# Mutating a nanobody against a Bacteroidota HPt domain-containing protein

The starting design was a 124-residue nanobody (VHH) set against a helical surface of an HPt domain-containing protein from Bacteroidota.

Target sequence: MEHYKHINVELLNEVVDGSKELIRDLAEMFFNQAPIFSLQLDELNSKKDFVALGKLAHKIKGSVSTLGMDKIASKMKELETIAKQGLDQEKYPELIQYFKTTSKDAMVELNDLLKRL

Starting nanobody: QVQLVESGGSLVQPGGSLRLSCAASGRTSSLLLMGWFRQAPGKEREFVAAIHLRSGYTNYADSAKGRFTLSRDNTKNTVYLQMNSLKPDDTAVYYCAAADTFSLRPDAEDFDYWGQGTQVTVSS

Backbone model:
Amino acid sequence: MEHYKHINVELLNEVVDGSKELIRDLAEMFFNQAPIFSLQLDELNSKKDFVALGKLAHKIKGSVSTLGMDKIASKMKELETIAKQGLDQEKYPELIQYFKTTSKDAMVELNDLLKRL
Amino acid sequence: QVQLVESGGSLVQPGGSLRLSCAASGRTSSLLLMGWFRQAPGKEREFVAAIHLRSGYTNYADSAKGRFTLSRDNTKNTVYLQMNSLKPDDTAVYYCAAADTFSLRPDAEDFDYWGQGTQVTVSS
């Protein structure tokens, strides 16, 4: 059985009700969107548009949760919560960097998962 | 940049049916998700149904399962909500919503574009 660091395959299969086609569609969308999310996170933080930053974190959380990426979802939930309140702004760069680095690692794992479907 | 126009809201008797439409216009090529929310007087806006525009995967609120069917026509950038077996509790303003990001279990914050709503009234 293949165990991934960033993808909970059991949860992902529950979310998609075993549909391999949906897993492929979701993965393709994430490959396209993750780099865009990374740029948008940086832009919104640099503009100090923290309400929008929190809203983006919420949307990212939903997307990565769908793919069984619980650790990334947890960090995006943290960013969502503090950004919407304008709190703990010194943490925003590290949470954004976590997403940028970890989403790349997760994409490698997701690509491996797609090969085993 | 995306405009959503709902239609089809009406007054109906309990047990009746309605079909709501939502047409998207503008920069629609990036849209991935379209759906419906509703808001009854004095209540919070609640999720009804959403459809993933590429795959056709649909998600329904428990209150809608078995009675409502969401479908799409991508050639017209339009989604339809067929509502059968309507009950007085279904009385609400129904809002179309759309997003250029994806979630299988979306909430209102996931949506970037909203219609102005269409009134559905189910009277006994």
């Amino acid at each position: 059985m293949e165990h991934y660091k960033h993808i909970n395959v059991e949860l992902l299969n529950e979310v998609v009700d075993g549909s391999k086609e949906l897993i492929r569609d979701l993965a393709e969308m994430f490959f396209n969107q993750a780099p865009i999310f990374s740029l948008q996170l940086d832009e919104l933080n640099s503009k100090k548009d923290f309400v929008a930053l929190g809203k983006l974190a919420h949307k990212i959380k939903g997307s990565v949760s769908t793919l069984g990426m619980d650790k990334i979802a947890s960090k995006m939930k943290e960013l969502e919560t503090i950004a919407k309140q304008g709190l703990d702004q010194e943490k925003y760069p590290e949470l954004i960097q976590y997403f940028k680095t970890t989403s790349k690692d997760a994409m490698v794992e997701l690509n491996d998962l797609l090969k085993r479907l | 940049q995306v405009q959503l126009v709902e239609s089809g809201g009406s007054l109906v008797q309990p047990g009746g049916s309605l079909r709501l439409s939502c047409a998207a216009s503008g920069r629609t090529s990036s849209l991935l998700l379209m759906g419906w929310f509703r808001q009854a007087p004095g209540k919070e806006r609640e999720f009804v149904a959403a459809i993933h525009l590429r795959s056709g995967y649909t998600n329904y609120a428990d209150s809608a399962k078995g009675r409502f069917t969401l479908s799409r026509d991508n050639t017209k950038n339009t989604v339809y909500l067929q509502m059968n077996s309507l009950k007085p509790d279904d009385t609400a303003v129904y809002y179309c919503a759309a997003a250029d990001t994806f979630s299988l279990r979306p909430d209102a914050e996931d949506f970037d574009y909203w219609g102005q709503g269409t009134q559905v009234t189910v009277s006994s």

All structures and outcomes here were computed, with effects on binding read from models of the complex rather than measured. Residues are numbered sequentially along each chain, not by an antibody scheme.

The binder's CDR3 loop made most of the contacts. Its F102 lay against target L26, M29 and T66, flanked by T101 on target F37 and K59 and by L104 on target V15 and T66. Binder D100 and D112 formed salt bridges with target K59, D107 hydrogen-bonded to target H58, and E109 paired with target K84. Binder L32 in CDR1 and H52 in CDR2 met target M29, while Y57 in CDR2 rested on target L22.

## L104E, D107Y and D110T

The first mutant combined L104E, D107Y and D110T in CDR3 and ranked far lower than the start. It could not be placed reliably on the target. Glutamate put a charge where leucine had covered target V15 and T66, and tyrosine replaced the hydrogen-bond partner of target H58. Either could have mattered more than changing the peripheral D110.

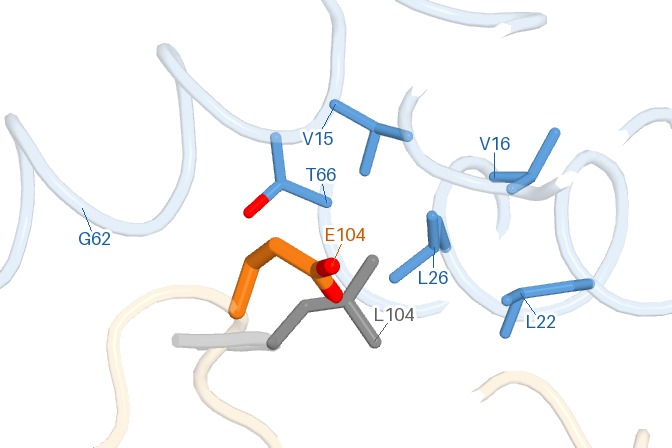
L104E near target V15, L22, L26 and T66, with the old side chain gray, the new one orange and target residues blue. The close-ups each come from a single predicted structure, whose polar contacts are dashed; some don't hold up in repeat predictions, and the text doesn't count them.

## L32D and E109S

With L32D and E109S, the modelled interface deteriorated sharply, leaving the start as the current lead. The nanobody adopted a different pose. Aspartate at 32 lost leucine's hold on target M29, while serine at 109 gave up the salt bridge to target K84 and only grazed H58 and K77. Both losses may have contributed.

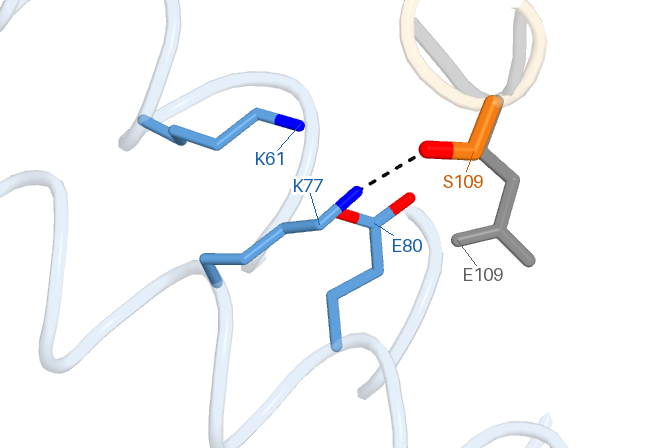
E109S near target K61, K77 and E80, with the old binder laid onto the new pose.

## H52L, S55Q and S103I

H52L, S55Q and S103I together gave a better predicted binder, which became the current lead. The serines had scarcely reached the target, whereas Q55 in CDR2 packed against target L22 and D25, and I103 in CDR3 against target G62. Binder L52 traded histidine's contact with target M29 for a light touch on L22 and L26. The unchanged F102 also gained target F30, Q33 and L67. Fuller packing may explain the result, but no single mutation can take the credit.

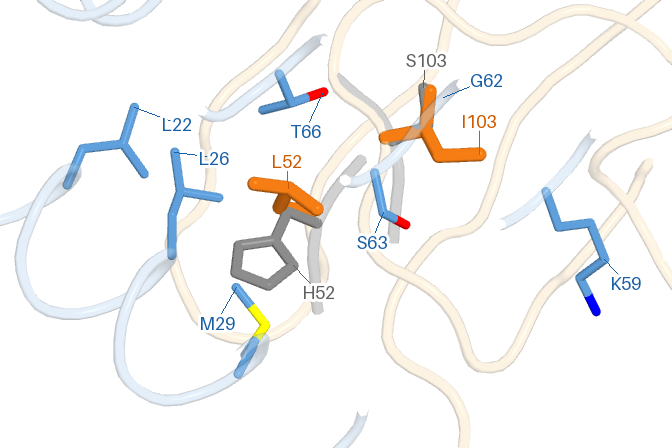
S103I and H52L among target L22, L26, M29, G62 and T66.

## F102Y

On its own, F102Y was predicted to destabilize the complex and was dropped. Tyrosine kept the contacts with target L26, M29, F30 and Q33 and hydrogen-bonded to the F30 backbone, but lost S63 and L67. The new bond apparently did not repay the cost of fitting a hydroxyl into this largely nonpolar pocket.

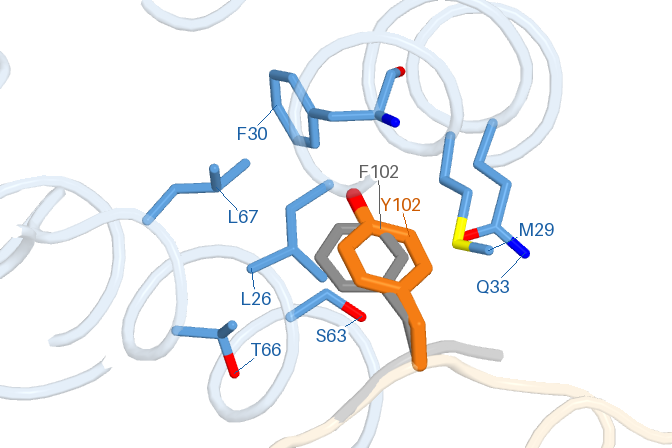
F102Y surrounded by target L26, M29, F30, Q33, S63 and L67.

## Y57V, F102G and L104N

A mutant bearing Y57V, F102G and L104N ranked far below the current lead. No dependable pose emerged. Glycine removed the ring from the pocket, asparagine made the side chain facing target V15 polar, and valine could not reproduce tyrosine's hydrogen bond to the V15 backbone. The combined loss of hydrophobic surface was a likely cause.

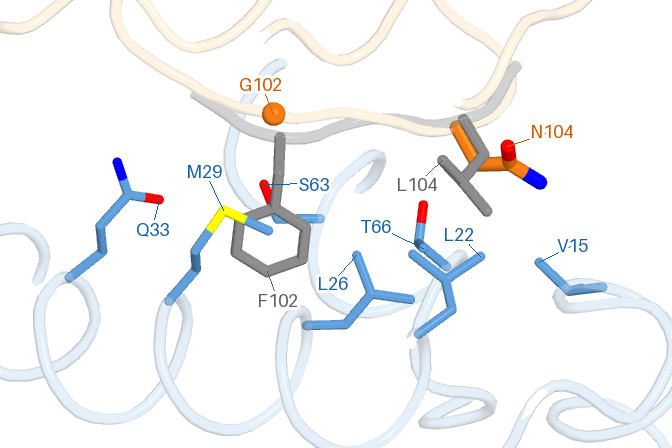
F102G and L104N laid onto the earlier design's pose, near target V15, L26, M29 and T66.

## Q55S

The reversion Q55S left the ranking essentially unchanged, and the current lead kept glutamine. Serine only brushed target L22 and D25, but binder R54 gained a salt bridge to D25, and binder L52 settled against target M29. These neighbours may have made up for the lost packing.

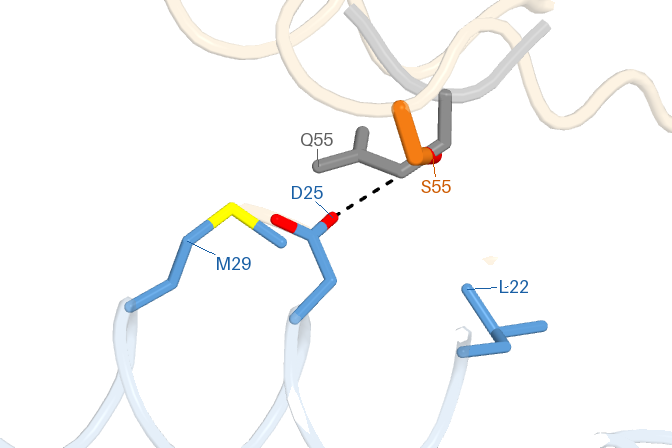
Q55S beside target L22, D25 and M29.

## Q55S and L104Y

Pairing Q55S with L104Y produced a poorer predicted binder, which was set aside. Tyrosine preserved leucine's contacts with target V15 and T66. Serine again withdrew from target L22 and D25, and binder F102 lost target Q33, although binder R54 gained salt bridges to target D25 and E28. Since Q55S alone had been neutral, tyrosine seemed unfavorable in this particular combination, for reasons the contacts left unclear.

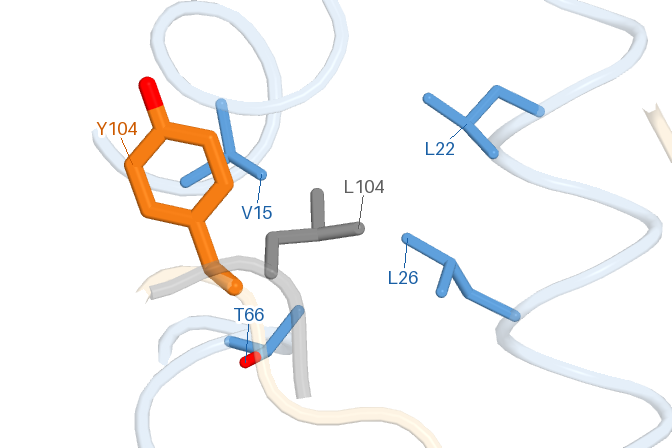
L104Y beside target V15, L22, L26 and T66.

## R105K

R105K made no appreciable difference to the ranking and was not adopted. This CDR3 arginine had only skimmed target V15, and lysine found no lasting partner, while binder Q55 picked up target M29. A swap that preserved charge at the edge of the interface probably had little to disturb.

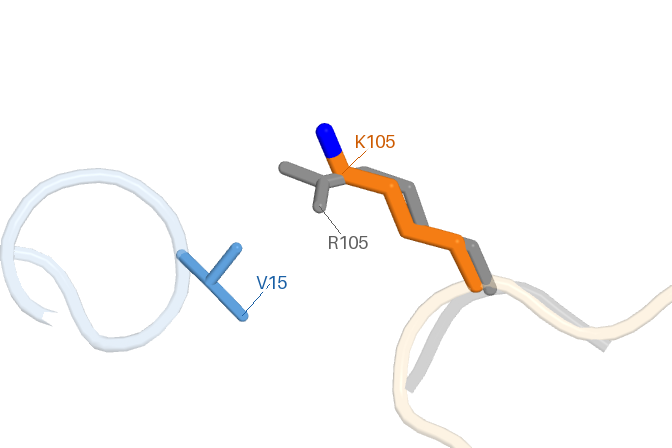
R105K near target V15.

## L32V and D107R

The modelled interface deteriorated greatly with L32V and D107R, so the current lead stood. The mutant's placement was uncertain. Valine may have been too short to reach target M29, and arginine replaced the aspartate bonded to target H58 with a long, positive side chain that nearby target K59 could repel.

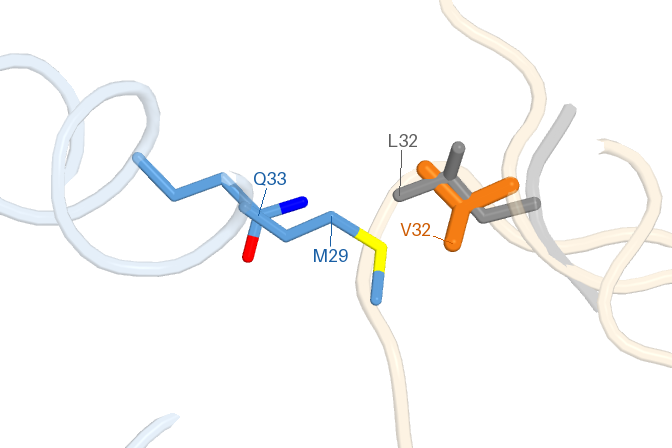
L32V next to target M29 and Q33.

## I103S and L104Y

The mutant with I103S and L104Y ranked higher and became the current lead, now carrying H52L, S55Q and L104Y relative to the start. Serine still packed against target G62, and tyrosine retained target V15 and T66, including a backbone hydrogen bond to T66. Binder F102 lost target Q33 and L67, so the contacts did not explain the gain.

L104Y had fared differently alongside S55 and I103. Perhaps a smaller neighbour at 103 helped accommodate the ring, though position 55 also differed between the two mutants.

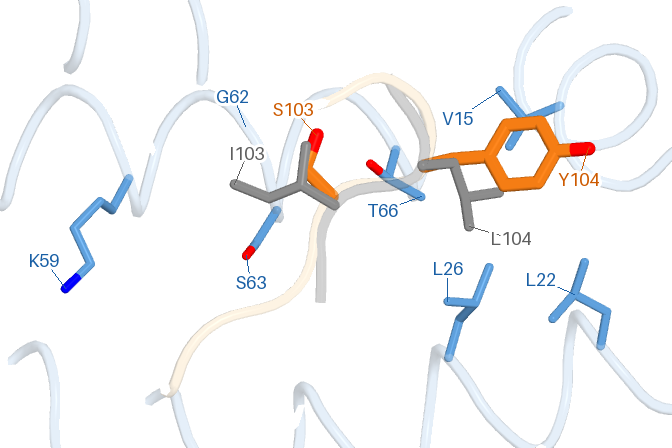
L104Y and I103S among target V15, L26, G62, S63 and T66.

## D100G, D107S and D112G

Together, D100G, D107S and D112G were predicted to destabilize the complex severely, and none was kept. The model found no convincing arrangement. Both salt bridges to target K59 had depended on these aspartates, as had the hydrogen bond to target H58. Lost charge pairing was a plausible cause, and the glycines may also have loosened CDR3.

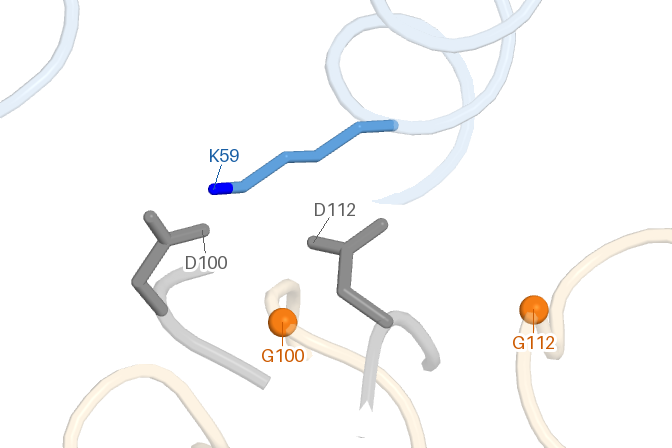
D100G and D112G around target K59.

## D100N, F102L and D107K

D100N, F102L and D107K made a much poorer predicted binder than the current lead. Its pose was too uncertain to interpret. Asparagine removed a charge facing target K59, lysine reversed the charge beside target H58, and leucine offered the pocket less surface than phenylalanine. Any of these could have been responsible.

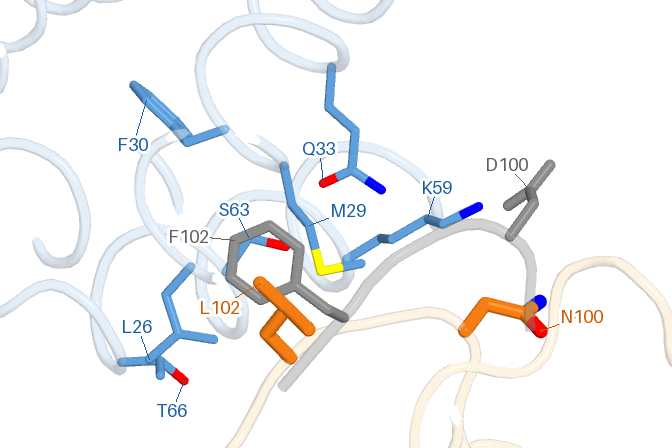
F102L and D100N among target L26, M29, F30, Q33 and K59.

## Y57E and D110Q

With Y57E and D110Q, the mutant ranked about level with the current lead and did not replace it. Glutamate still lay against target L22, presumably through its methylene groups, while glutamine stayed on the fringe of target H58 and K59. Neither the ring at 57 nor the charge at 110 appeared essential.

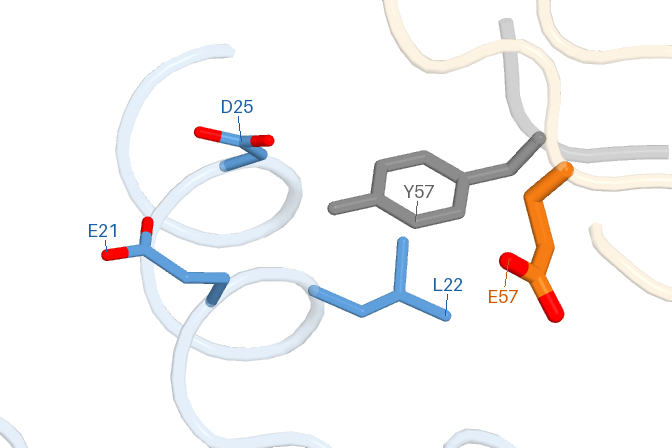
Y57E near target E21, L22 and D25.

## Q55I

The single mutation Q55I improved the modelled interface and was carried forward. Glutamine had contacted target D25 and M29, whereas isoleucine packed against target L22, a contact that binder Y57 gave up. Binder R54 gained target M29 and salt bridges to target D25 and E28. Those bridges had appeared with Q55S and L104Y without a net benefit, so the nonpolar match between isoleucine and target L22 probably contributed.

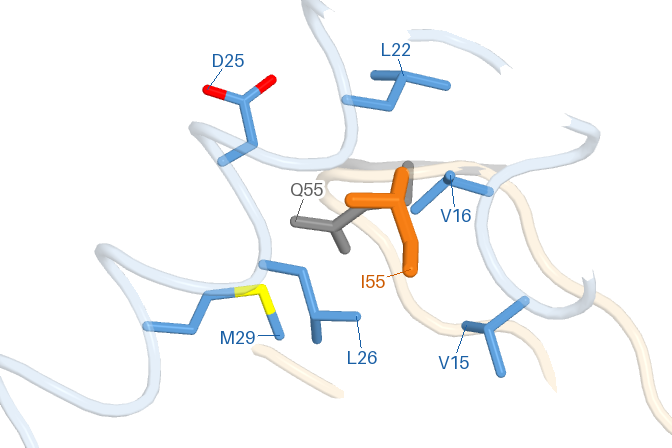
Q55I near target L22, D25, L26 and M29, with the old binder laid onto the new pose.

## R54G and T101I

Combining R54G with T101I gave a mutant that ranked far lower than the current lead. Glycine lost arginine's contacts with target D25, E28 and M29. Isoleucine kept threonine's packing against target F37 and K59, but the backbone of binder F102 lost its hydrogen bond to that of target S63. The cost could have come from the missing arginine, a shift in CDR3, or both.

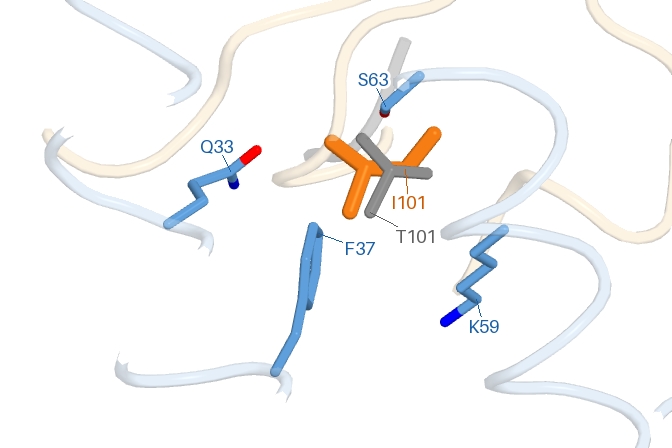
T101I beside target Q33, F37, K59 and S63.

## The resulting design and the target's preferences

The best design was the Q55I mutant, which differed from the start by H52L, S55I and L104Y. It ranked far higher than the start, and its interface was predicted with confidence.

Final nanobody: QVQLVESGGSLVQPGGSLRLSCAASGRTSSLLLMGWFRQAPGKEREFVAAILLRIGYTNYADSAKGRFTLSRDNTKNTVYLQMNSLKPDDTAVYYCAAADTFSYRPDAEDFDYWGQGTQVTVSS

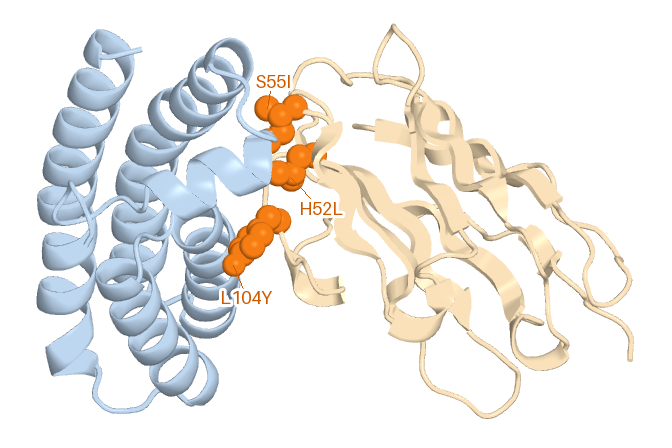
The whole final complex, with the target pale blue, the binder pale orange and side chains that differ from the start as orange spheres.

The predictions favored phenylalanine at binder position 102, in the pocket formed by target L26, M29, F30, S63, T66 and L67. Even tyrosine was a poorer fit there. Around it, the best design placed L32 on target M29 and Q33, T101 on target F37 and K59, and Y104 on target L11, S65 and T66. That tyrosine was favored together with a small serine at 103, but not in every setting.

In CDR2, the models preferred nonpolar isoleucine at 55 against target L22, with positive R54 facing target D25 and E28. In CDR3, they favored keeping acidic D107, E109 and D112 opposite target H58, K84 and K59. Binder positions 57, 105 and 110 tolerated some change.

The combinations to avoid, by these predictions, were those that shrank F102, removed R54, put acids at the hydrophobic contacts made by 32 or 104, or stripped or reversed the interacting charges of CDR3. Each of those changes came with other mutations, so their individual costs remained unknown.